Biochemist: The target is the HicB-like antitoxin of toxin-antitoxin system domain-containing protein, from Cytophagales.
Target sequence: MHEMKSRNYKVHITKQEDGGYMANIPSLQHCFSFGETIEEAIEHVKEALEGVLMVMEEKGLPIPDDNDVIEASITISESSSKNRLSNLVSA
Starting antibody, with HC as the heavy and LC as the light variable domain, each numbered sequentially: VH: EVQLVESGGGLVQPGKSLKLSCEASGFTFSKSSMHWVRQAPGRGLESVAYIARRGSSPKYADAVKGRFTVSRDNAKNLLFLQMNILKSEDTAMYYCARLRTHPDYWGQGTMVTVSS VL: DIQMTQSPSSLPASLGDRVTINCQASQDIEIHLNWYQQKPGKAPKLLIYYARKLLDGVPSRFSGSGSGRDSSFTISSLESEDIGSYYCQQESPNSLTFGPGTKLEIK

Here is the predicted structure of the unmutated complex.
């Protein structure tokens, strides 16, 4: 009896300068796609992800996942002329 | 029923100019990036120009940079390609296309012939 | 710029043959590769995206494989309607380049 496994991946969405969206999966090298809407970018990156995983399996590479990754953000106020930053913290 | 209809092709002498148009229907043109792709007779496909949805940040193939200008009129659903200082090497079928989508969309092309 | 090559440039084959067309990129494009079919006098038609994914309505005899710099396109059993030219095409974030094409002819 073998167990069903699911892999979870965190998707980062970046609004493009002239509109549209890029989606990428940071835990996988070069796993990205684009869409005209956020929903389309997510659909496209899921298809790209499936392709990347097939290639990794064919090559016998270890396949990471984000099942245990927790993302958070921290907002700080800065009084200097430097950029304001939000940080993601892994638990 | 997506349609892309190119026009403005024809026979032109080297050094002259042409302006191609593409009329779009059946999708939200103003939210789509657009491409011009050309194909010389008996040759392969070449991406010529790209323009984002708002008309900023156009990109060009090296062979046409400085001579061709892509633009759009989102209110009229029109894409344009201004081709200046035409050369015999620019002879090709020119396609208007919406790429980076599945499915993608292509027009049927307009022929440009640059000959003396 | 990313250059694309294809081999062979011309491919005569018989009905029912398994045919394979190869595509090579000048740099790593991972899975960001499409395959197009073009019949004479027609616009290109997308068949395969992300190297392997068939567009809806494309017959299952068509397939793609590969990643990185090297990809291939296969027709498992050639049919007469498959005559035409086939192009690979990379689409990286800032670039879109077609291969030179392969003309498929039935003997």
């Amino acid at each position: 009896m073998h167990e069903m496994k699911s892999r979870n991946y965190k998707v980062h969405i970046t609004k493009q300068e002239d509109g549209g969206y890029m989606a990428n999966i940071p835990s996988l090298q070069h796993c990205f796609s684009f869409g005209e809407t956020i929903e389309e970018a997510i659909e496209h990156v899921k298809e790209a992800l499936e392709g990347v995983l097939m290639v990794m399996e064919e090559k016998g590479l270890p396949i990471p996942d984000d099942n245990d990754v927790i993302e958070a953000s921290i907002t700080i106020s800065e009084s200097s002329s430097k950029n304001r930053l939000s940080n993601l913290v892994s638990a | 029923e997506v349609q892309l209809v190119e026009s403005g092709g024809g026979l032109v002498q080297p050094g002259k100019s042409l302006k191609l148009s593409c009329e779009a229907s059946g999708f939200t043109f103003s939210k789509s990036s657009m491409h011009w792709v050309r194909q010389a007779p008996g040759r392969g496909l070449e991406s010529v120009a790209y323009i984002a949805r708002r008309g900023s940040s156009p990109k060009y193939a090296d062979a046409v940079k400085g001579r061709f200008t892509v633009s759009r009129d989102n209110a009229k659903n029109l894409l344009f390609l201004q081709m200046n200082i035409l050369k015999s090497e620019d002879t090709a079928m020119y396609y208007c296309a919406r790429l980076r989508t599945h499915p993608d969309y292509w027009g049927q092309g307009t022929m440009v012939t640059v000959s003396s | 710029d990313i250059q694309m090559t294809q081999s062979p440039s011309s491919l005569p084959a018989s009905l029912g043959d398994r045919v394979t067309i190869n595509c090579q990129a000048s740099q790593d494009i991972e899975i960001h590769l499409n395959w197009y079919q073009q019949k004479p006098g027609k616009a290109p038609k997308l068949l395969i995206y992300y190297a392997r994914k068939l567009l809806d309505g494309v017959p299952s005899r068509f397939s793609g494989s590969g990643s990185g710099r090297d990809s291939s396109f296969t027709i498992s059993s050639l049919e007469s309607e498959d005559i035409g030219s086939y192009y690979c095409q990379q689409e990286s974030p800032n670039s879109l380049t077609f291969g030179p094409g392969t003309k498929l002819e039935i003997k």
All structures and binding changes discussed here are a computational model's predictions, not observations. The first variant joins HC R53→Y, in CDR-H2, to LC L55→A, in CDR-L2. One trades a long positive side chain for an aromatic one, the other trims a greasy one. What happens?

Structural biologist: Predicted affinity is essentially unchanged, so the parent sequence stays as it is. The model can't place either the parent or the variant on the target with confidence, so there are no trustworthy contacts to explain the result.

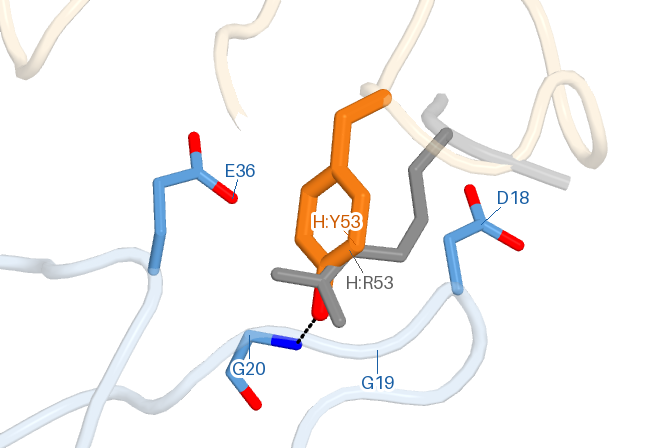
HC R53→Y, with the old side chain in gray, the new one in orange and target residues D18, G19, G20 and E36 in blue. In every panel, a dashed line is a polar contact in that particular model; a bond that most other predictions lack is treated as absent in the text.

Biochemist: Next, two swaps in CDR-H3: HC R98→E + HC R100→L. A positive charge is reversed at one position and removed at the other.

Structural biologist: Predicted affinity is lower, and the parent sequence is kept. The placement is still uncertain. The target is rich in acidic residues, so losing two positive charges could plausibly hurt, but that is an inference, and the two swaps can't be separated.

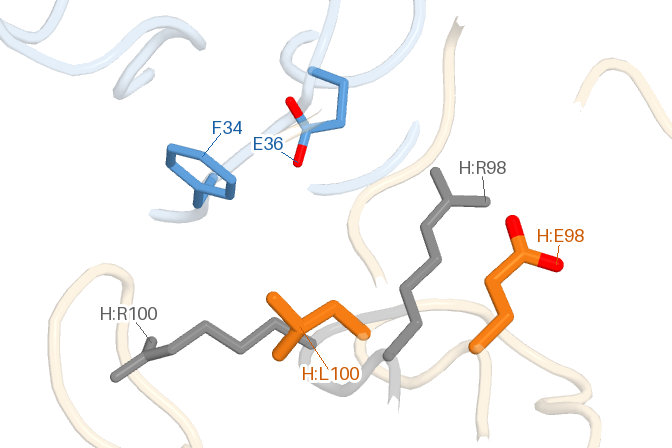
HC R98→E and HC R100→L, with target residues F34 and E36.

Biochemist: HC A52→S, in CDR-H2, is a small swap that adds a hydroxyl. Does it matter?

Structural biologist: There is no real change in predicted affinity, and the parent sequence stands. In the variant, HC S52 is modelled against target D18. The parent still has no reliable placement, so I can't say whether that contact is new.

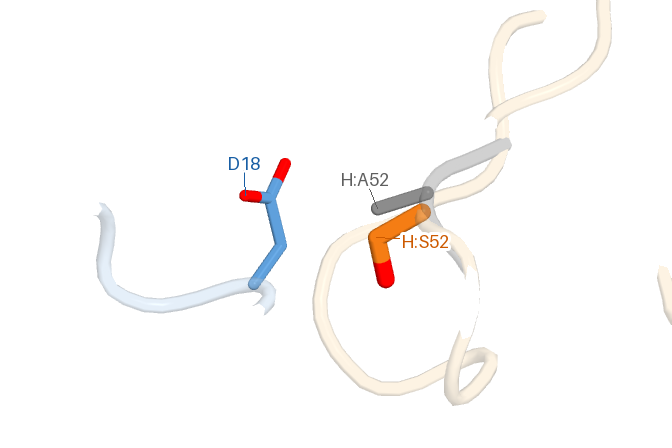
HC A52→S, with target residue D18.

Biochemist: The following variant pairs HC G55→D, in CDR-H2, with LC R52→N, in CDR-L2.

Structural biologist: Lower predicted affinity, so neither swap is carried forward. No dependable contacts are available for either version. Both swaps make the binder more negative, which may suit an acidic target poorly. That reasoning is only an inference from charge.

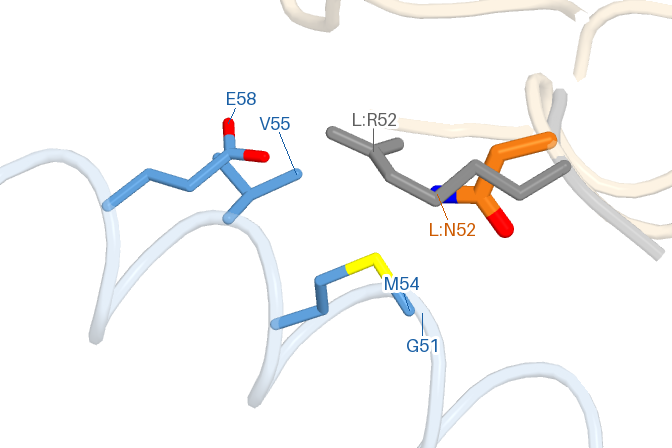
LC R52→N, with target residues G51, M54, V55 and E58.

Biochemist: LC Y50→E, also in CDR-L2, puts an acid where there was a large aromatic ring.

Structural biologist: The variant's predicted affinity is lower, and the tyrosine stays. Again the model offers no firm placement. The swap gives up aromatic surface and adds negative charge, and either could be the cause.

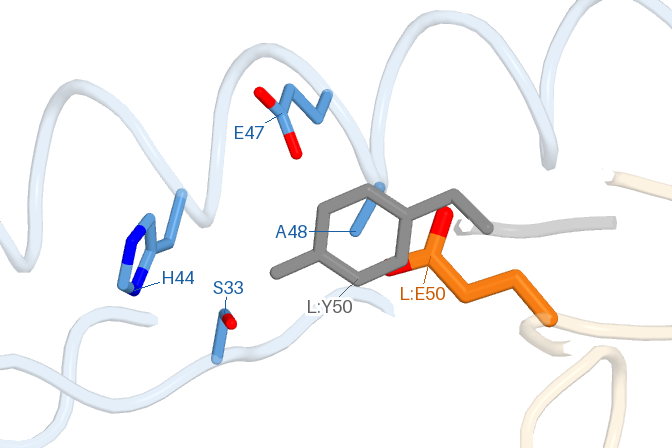
LC Y50→E, with target residues S33, H44, E47 and A48.

Biochemist: Two earlier positions return with different residues: HC G55→N + LC R52→F. This time there is no new acid.

Structural biologist: Predicted affinity is lower here too, and the parent sequence is unchanged. Without a reliable placement, contacts can't tell us why. Both variants at this pair of positions lose the LC arginine's positive charge and the HC glycine's compactness, so either loss could contribute.

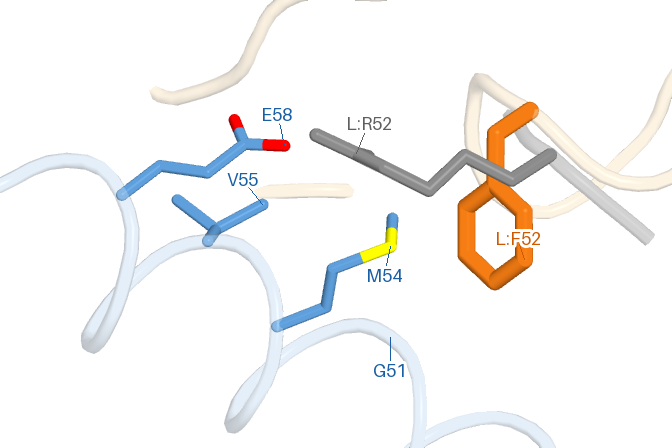
LC R52→F, with target residues G51, M54, V55 and E58.

Biochemist: HC H102→S, near the end of CDR-H3, replaces an imidazole ring with a small polar side chain.

Structural biologist: It lowers predicted affinity, so the histidine remains. The interface is still poorly defined in the model. Serine is much smaller and may fill less space, but no contact confirms that.

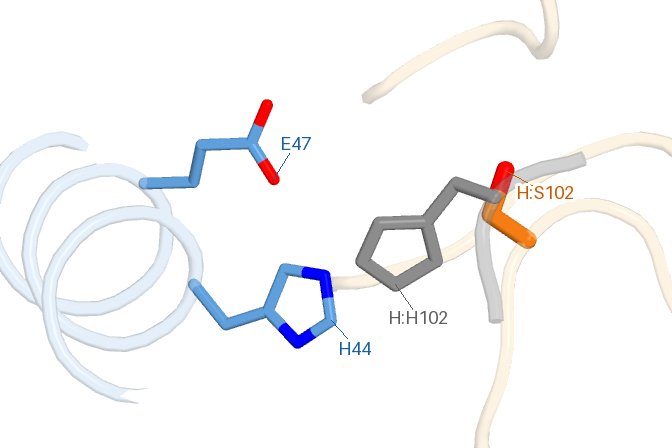
HC H102→S, with target residues H44 and E47.

Biochemist: Now two LC swaps: E30→M, in CDR-L1, and S92→D, in CDR-L3. One replaces an acid with a flexible hydrophobic residue, and the other introduces an acid.

Structural biologist: Predicted affinity is higher, and both swaps enter the parent sequence. The new side chains can now be placed: LC M30 lies against target H30, V52 and V55, while LC D92 has no lasting contact. A hydrophobic side chain suits the two valines, which is a reasonable inference for M30. Still, the swaps came together, so neither can claim the gain.

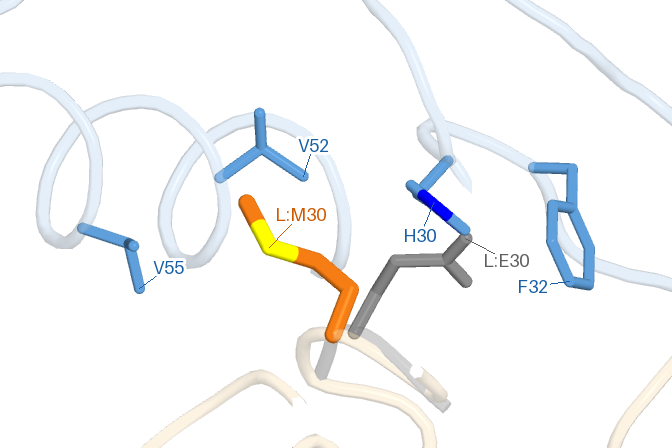
LC E30→M, with target residues H30, F32, V52 and V55.

Biochemist: HC position 52 comes up again, this time as A52→G. It removes the only side-chain carbon.

Structural biologist: Predicted affinity is higher, and G52 joins the parent sequence. HC A52 rested against target D18. In its place, G52 forms a hydrogen bond to D18 through its backbone, and the neighbouring R53 and R54 gain backbone-to-backbone bonds with the same residue. Glycine's small size and flexibility probably let the loop settle closer to D18.

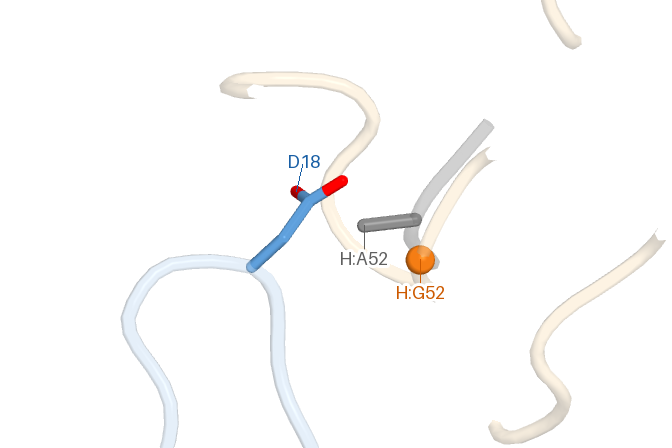
HC A52→G, with target residue D18.

Biochemist: HC S33→V, in CDR-H1, + HC R100→S, in CDR-H3. A hydroxyl is lost in one loop and a long positive side chain in the other.

Structural biologist: This variant has lower predicted affinity and is dropped. HC S33 hydrogen-bonds to target E36 through both its backbone and its side chain, and V33 holds neither bond. HC R100 sits against target F34, a contact S100 loses. Valine's side chain can't hydrogen-bond, which fits the loss at E36, though the two swaps can't be told apart.

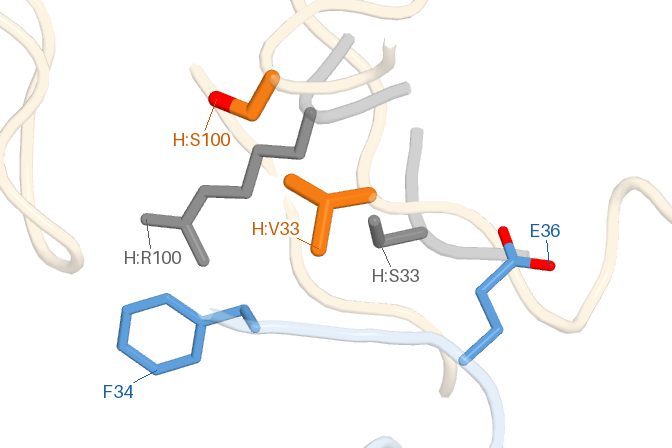
HC S33→V and HC R100→S, with target residues F34 and E36.

Biochemist: HC S32→A, in CDR-H1, comes with LC Y49→R, a framework position beside CDR-L2.

Structural biologist: Predicted affinity is about level, so the parent sequence stays. HC position 32 only grazes target E36 before and after. LC Y49 hydrogen-bonds to target E47 and lies against it, whereas R49 has just slight contact with S33, H44 and E47. Elsewhere, HC R100 gains a salt bridge with D18 while G52 and R54 lose backbone bonds to it. Those gains and losses may offset each other.

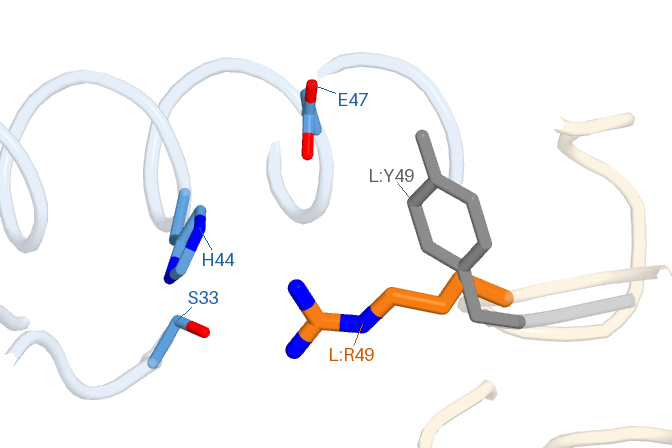
LC Y49→R, with target residues S33, H44 and E47.

Biochemist: HC P58→A, at the far side of CDR-H2, + LC H32→N, in CDR-L1.

Structural biologist: Predicted affinity is lower, and neither swap is kept. LC N32 preserves what H32 does: a side-chain hydrogen bond to the backbone of target H30 and contact with F32. HC P58 loses its slight touch on D18, and backbone bonds from G52 and R54 to D18 disappear. The weaker grip on D18 fits the drop, but its origin is unclear.

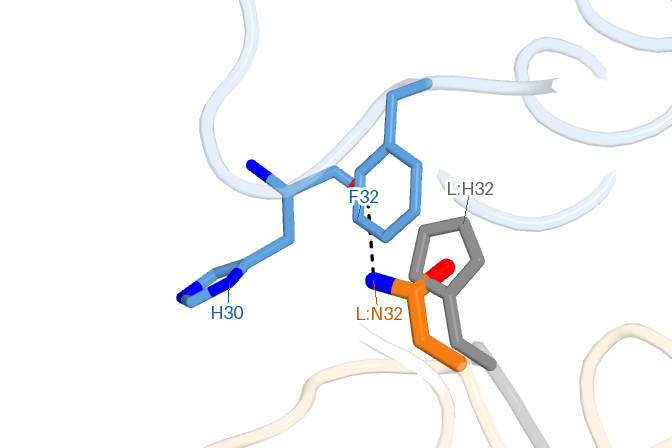
LC H32→N, with target residues H30 and F32.

Biochemist: LC H32→Y then tests that CDR-L1 position alone, with a larger aromatic ring.

Structural biologist: Lower predicted affinity again, so histidine stays. Locally, Y32 looks no poorer: it keeps the H30 and F32 contacts and adds a side-chain bond to F32's backbone. The losses are at HC G52, R54 and G55, whose backbone bonds to D18 vanish. Why a light-chain swap should go with that isn't explained by the contacts.

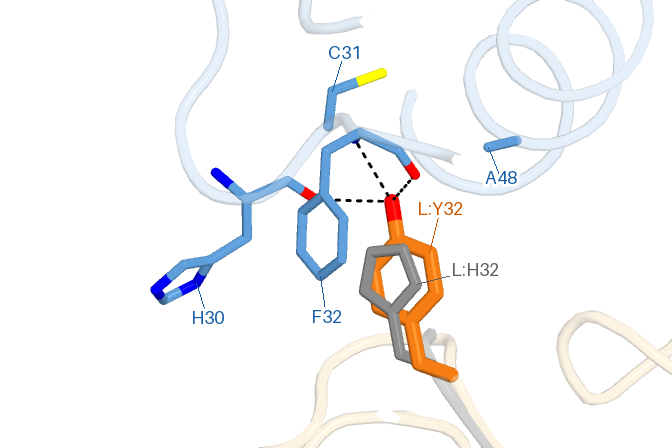
LC H32→Y, with target residues H30, C31, F32 and A48.

Biochemist: LC Y50→H brings back the CDR-L2 tyrosine position, now with a smaller ring.

Structural biologist: Predicted affinity is lower, and Y50 is retained. The tyrosine's side chain hydrogen-bonds to the backbone of target H44 and rests on E47 and A48. Histidine keeps the second contact but loses the first. The missing hydrogen bond is a likely reason.

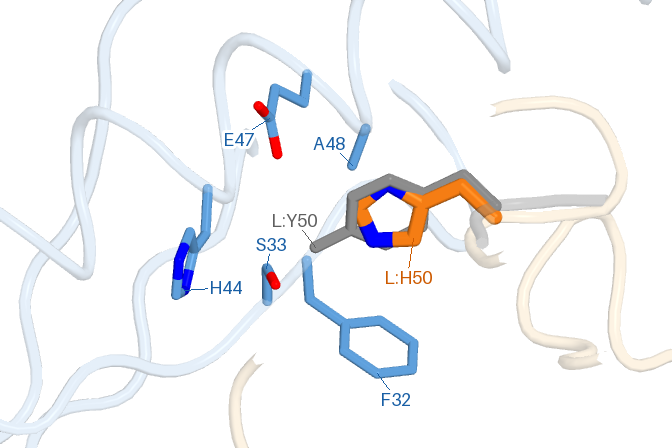
LC Y50→H, with target residues F32, S33, H44, E47 and A48.

Biochemist: HC H102→Y is another return, keeping an aromatic ring but making it bigger.

Structural biologist: The result is lower predicted affinity, and H102 stays. The histidine lies against target H44, while Y102 turns to E47, touching it and hydrogen-bonding to it. On contacts alone that doesn't look worse, so they don't account for the drop. Serine was smaller and tyrosine is larger, so histidine's size may simply fit better.

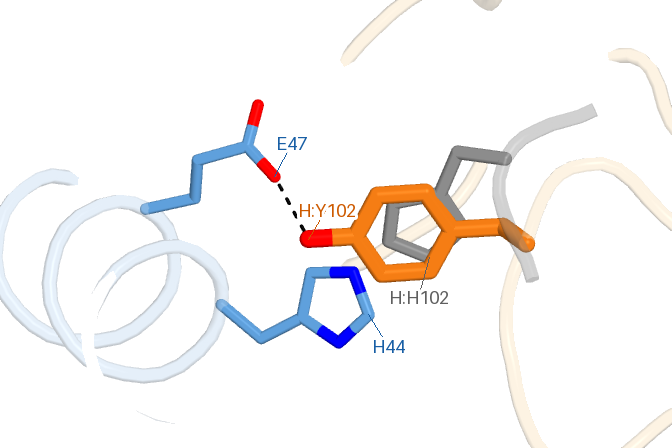
HC H102→Y, with target residues H44 and E47.

Biochemist: LC I31→Y, in CDR-L1, + LC Y49→N, in the framework.

Structural biologist: Predicted affinity is much lower, and the parent sequence is kept. LC I31 rests on target A48, G51 and V52, and Y49 contacts and hydrogen-bonds to E47. The variant has no reliable placement, so its contacts can't be compared. Tyrosine may be too bulky for isoleucine's place, but the asparagine could matter as well.

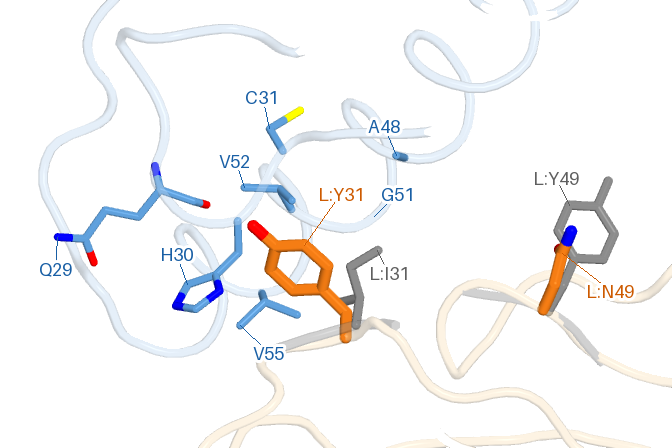
LC I31→Y and LC Y49→N, laid onto the earlier design's pose, with target residues Q29, H30, C31, A48, G51, V52 and V55.

Biochemist: HC S33→T + HC R53→Q. The hydroxyl stays in CDR-H1, and CDR-H2 swaps a charged side chain for a neutral polar one.

Structural biologist: Predicted affinity is higher, and both swaps are carried forward. T33 keeps both of S33's hydrogen bonds to target E36. Q53 keeps R53's backbone-to-backbone bond with D18, its contact with G19 and its side-chain bond to E36's backbone, then adds a hydrogen bond to E36's side chain. That extra bond may help, but the pair was never split.

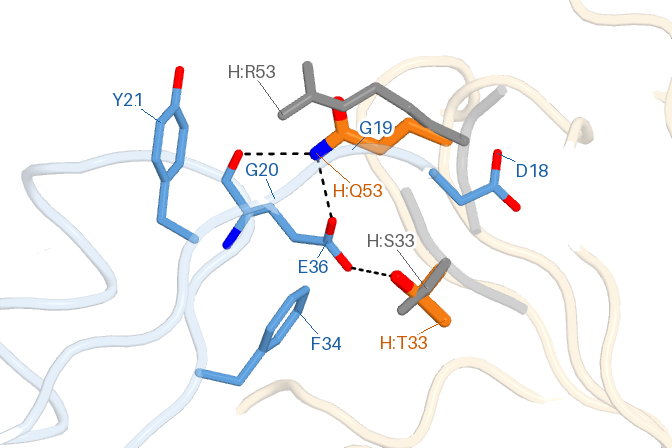
HC S33→T and HC R53→Q, with target residues D18, G19, G20, Y21, F34 and E36.

Biochemist: HC G55→Y, in CDR-H2, + HC R98→Y, in CDR-H3, add two large aromatic rings.

Structural biologist: Predicted affinity is much lower, so the parent sequence stands. Y98 actually sits more firmly against target E36 than R98 does. But G55's backbone bond to D18 is gone, along with those of G52, R54 and S56. A bulky residue at 55 probably crowds the loop around D18, although the swaps came as a pair.

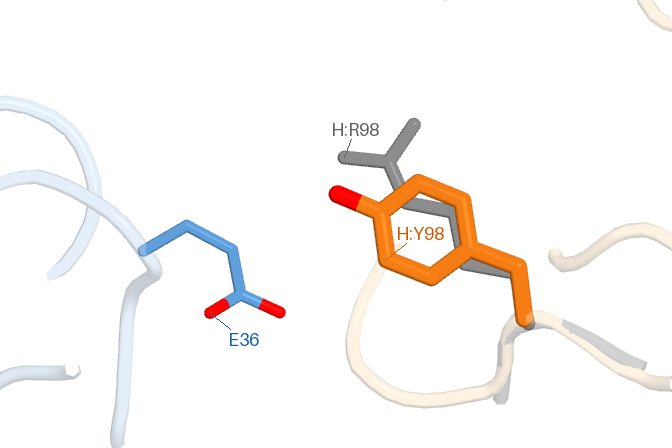
HC R98→Y, with target residue E36.

Biochemist: Which sequence is the overall best, then?

Structural biologist: It is the parent sequence as it now stands, with HC S33→T, A52→G and R53→Q plus LC E30→M and S92→D. Its predicted affinity is much higher than the starting antibody's, and the model now places it with confidence.
Best design, HC and LC: VH: EVQLVESGGGLVQPGKSLKLSCEASGFTFSKSTMHWVRQAPGRGLESVAYIGQRGSSPKYADAVKGRFTVSRDNAKNLLFLQMNILKSEDTAMYYCARLRTHPDYWGQGTMVTVSS VL: DIQMTQSPSSLPASLGDRVTINCQASQDIMIHLNWYQQKPGKAPKLLIYYARKLLDGVPSRFSGSGSGRDSSFTISSLESEDIGSYYCQQEDPNSLTFGPGTKLEIK

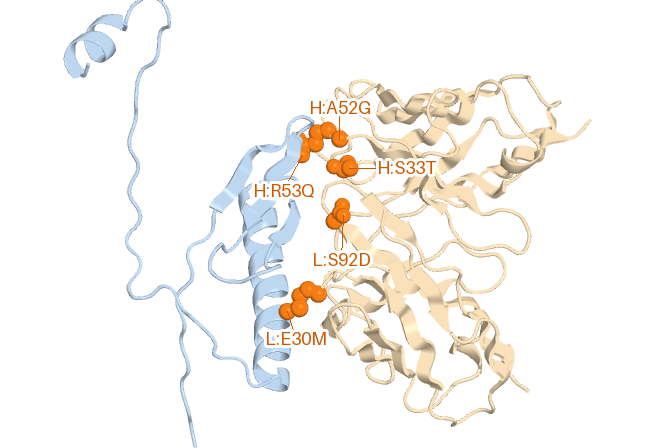
The whole final complex, with the target in pale blue, the binder in pale orange and the side chains that differ from the start as orange spheres.

Biochemist: What does this target want from a binder?

Structural biologist: First, the predictions favor a compact, flexible CDR-H2 that wraps target D18 with backbone hydrogen bonds. Glycine at HC 52 is the clearest lesson, since it was tested alone. Glycine at HC 55 also looks important: aspartate, asparagine and tyrosine all came with lower predicted affinity, though always beside another swap.

Next, target E36 favors hydrogen-bonding side chains, with threonine at HC 33 and glutamine at HC 53. Valine at 33 fared worse, but alongside a change at R100, which itself touches F34.

On the light chain, a hydrophobic residue at LC 30 suits target V52 and V55, with the credit shared with S92→D. LC Y50 is best left alone, as both glutamate and histidine lowered predicted affinity. LC H32 and HC H102 also look worth keeping, although contacts don't fully explain why. LC R52 and K53 form salt bridges with target E58 and E50. Both replacements of R52 did worse, each with a partner swap, and K53 was never varied.

What the predictions advise against is bulk in the loop around D18, and probably the loss of positive charge facing the target's acidic helix.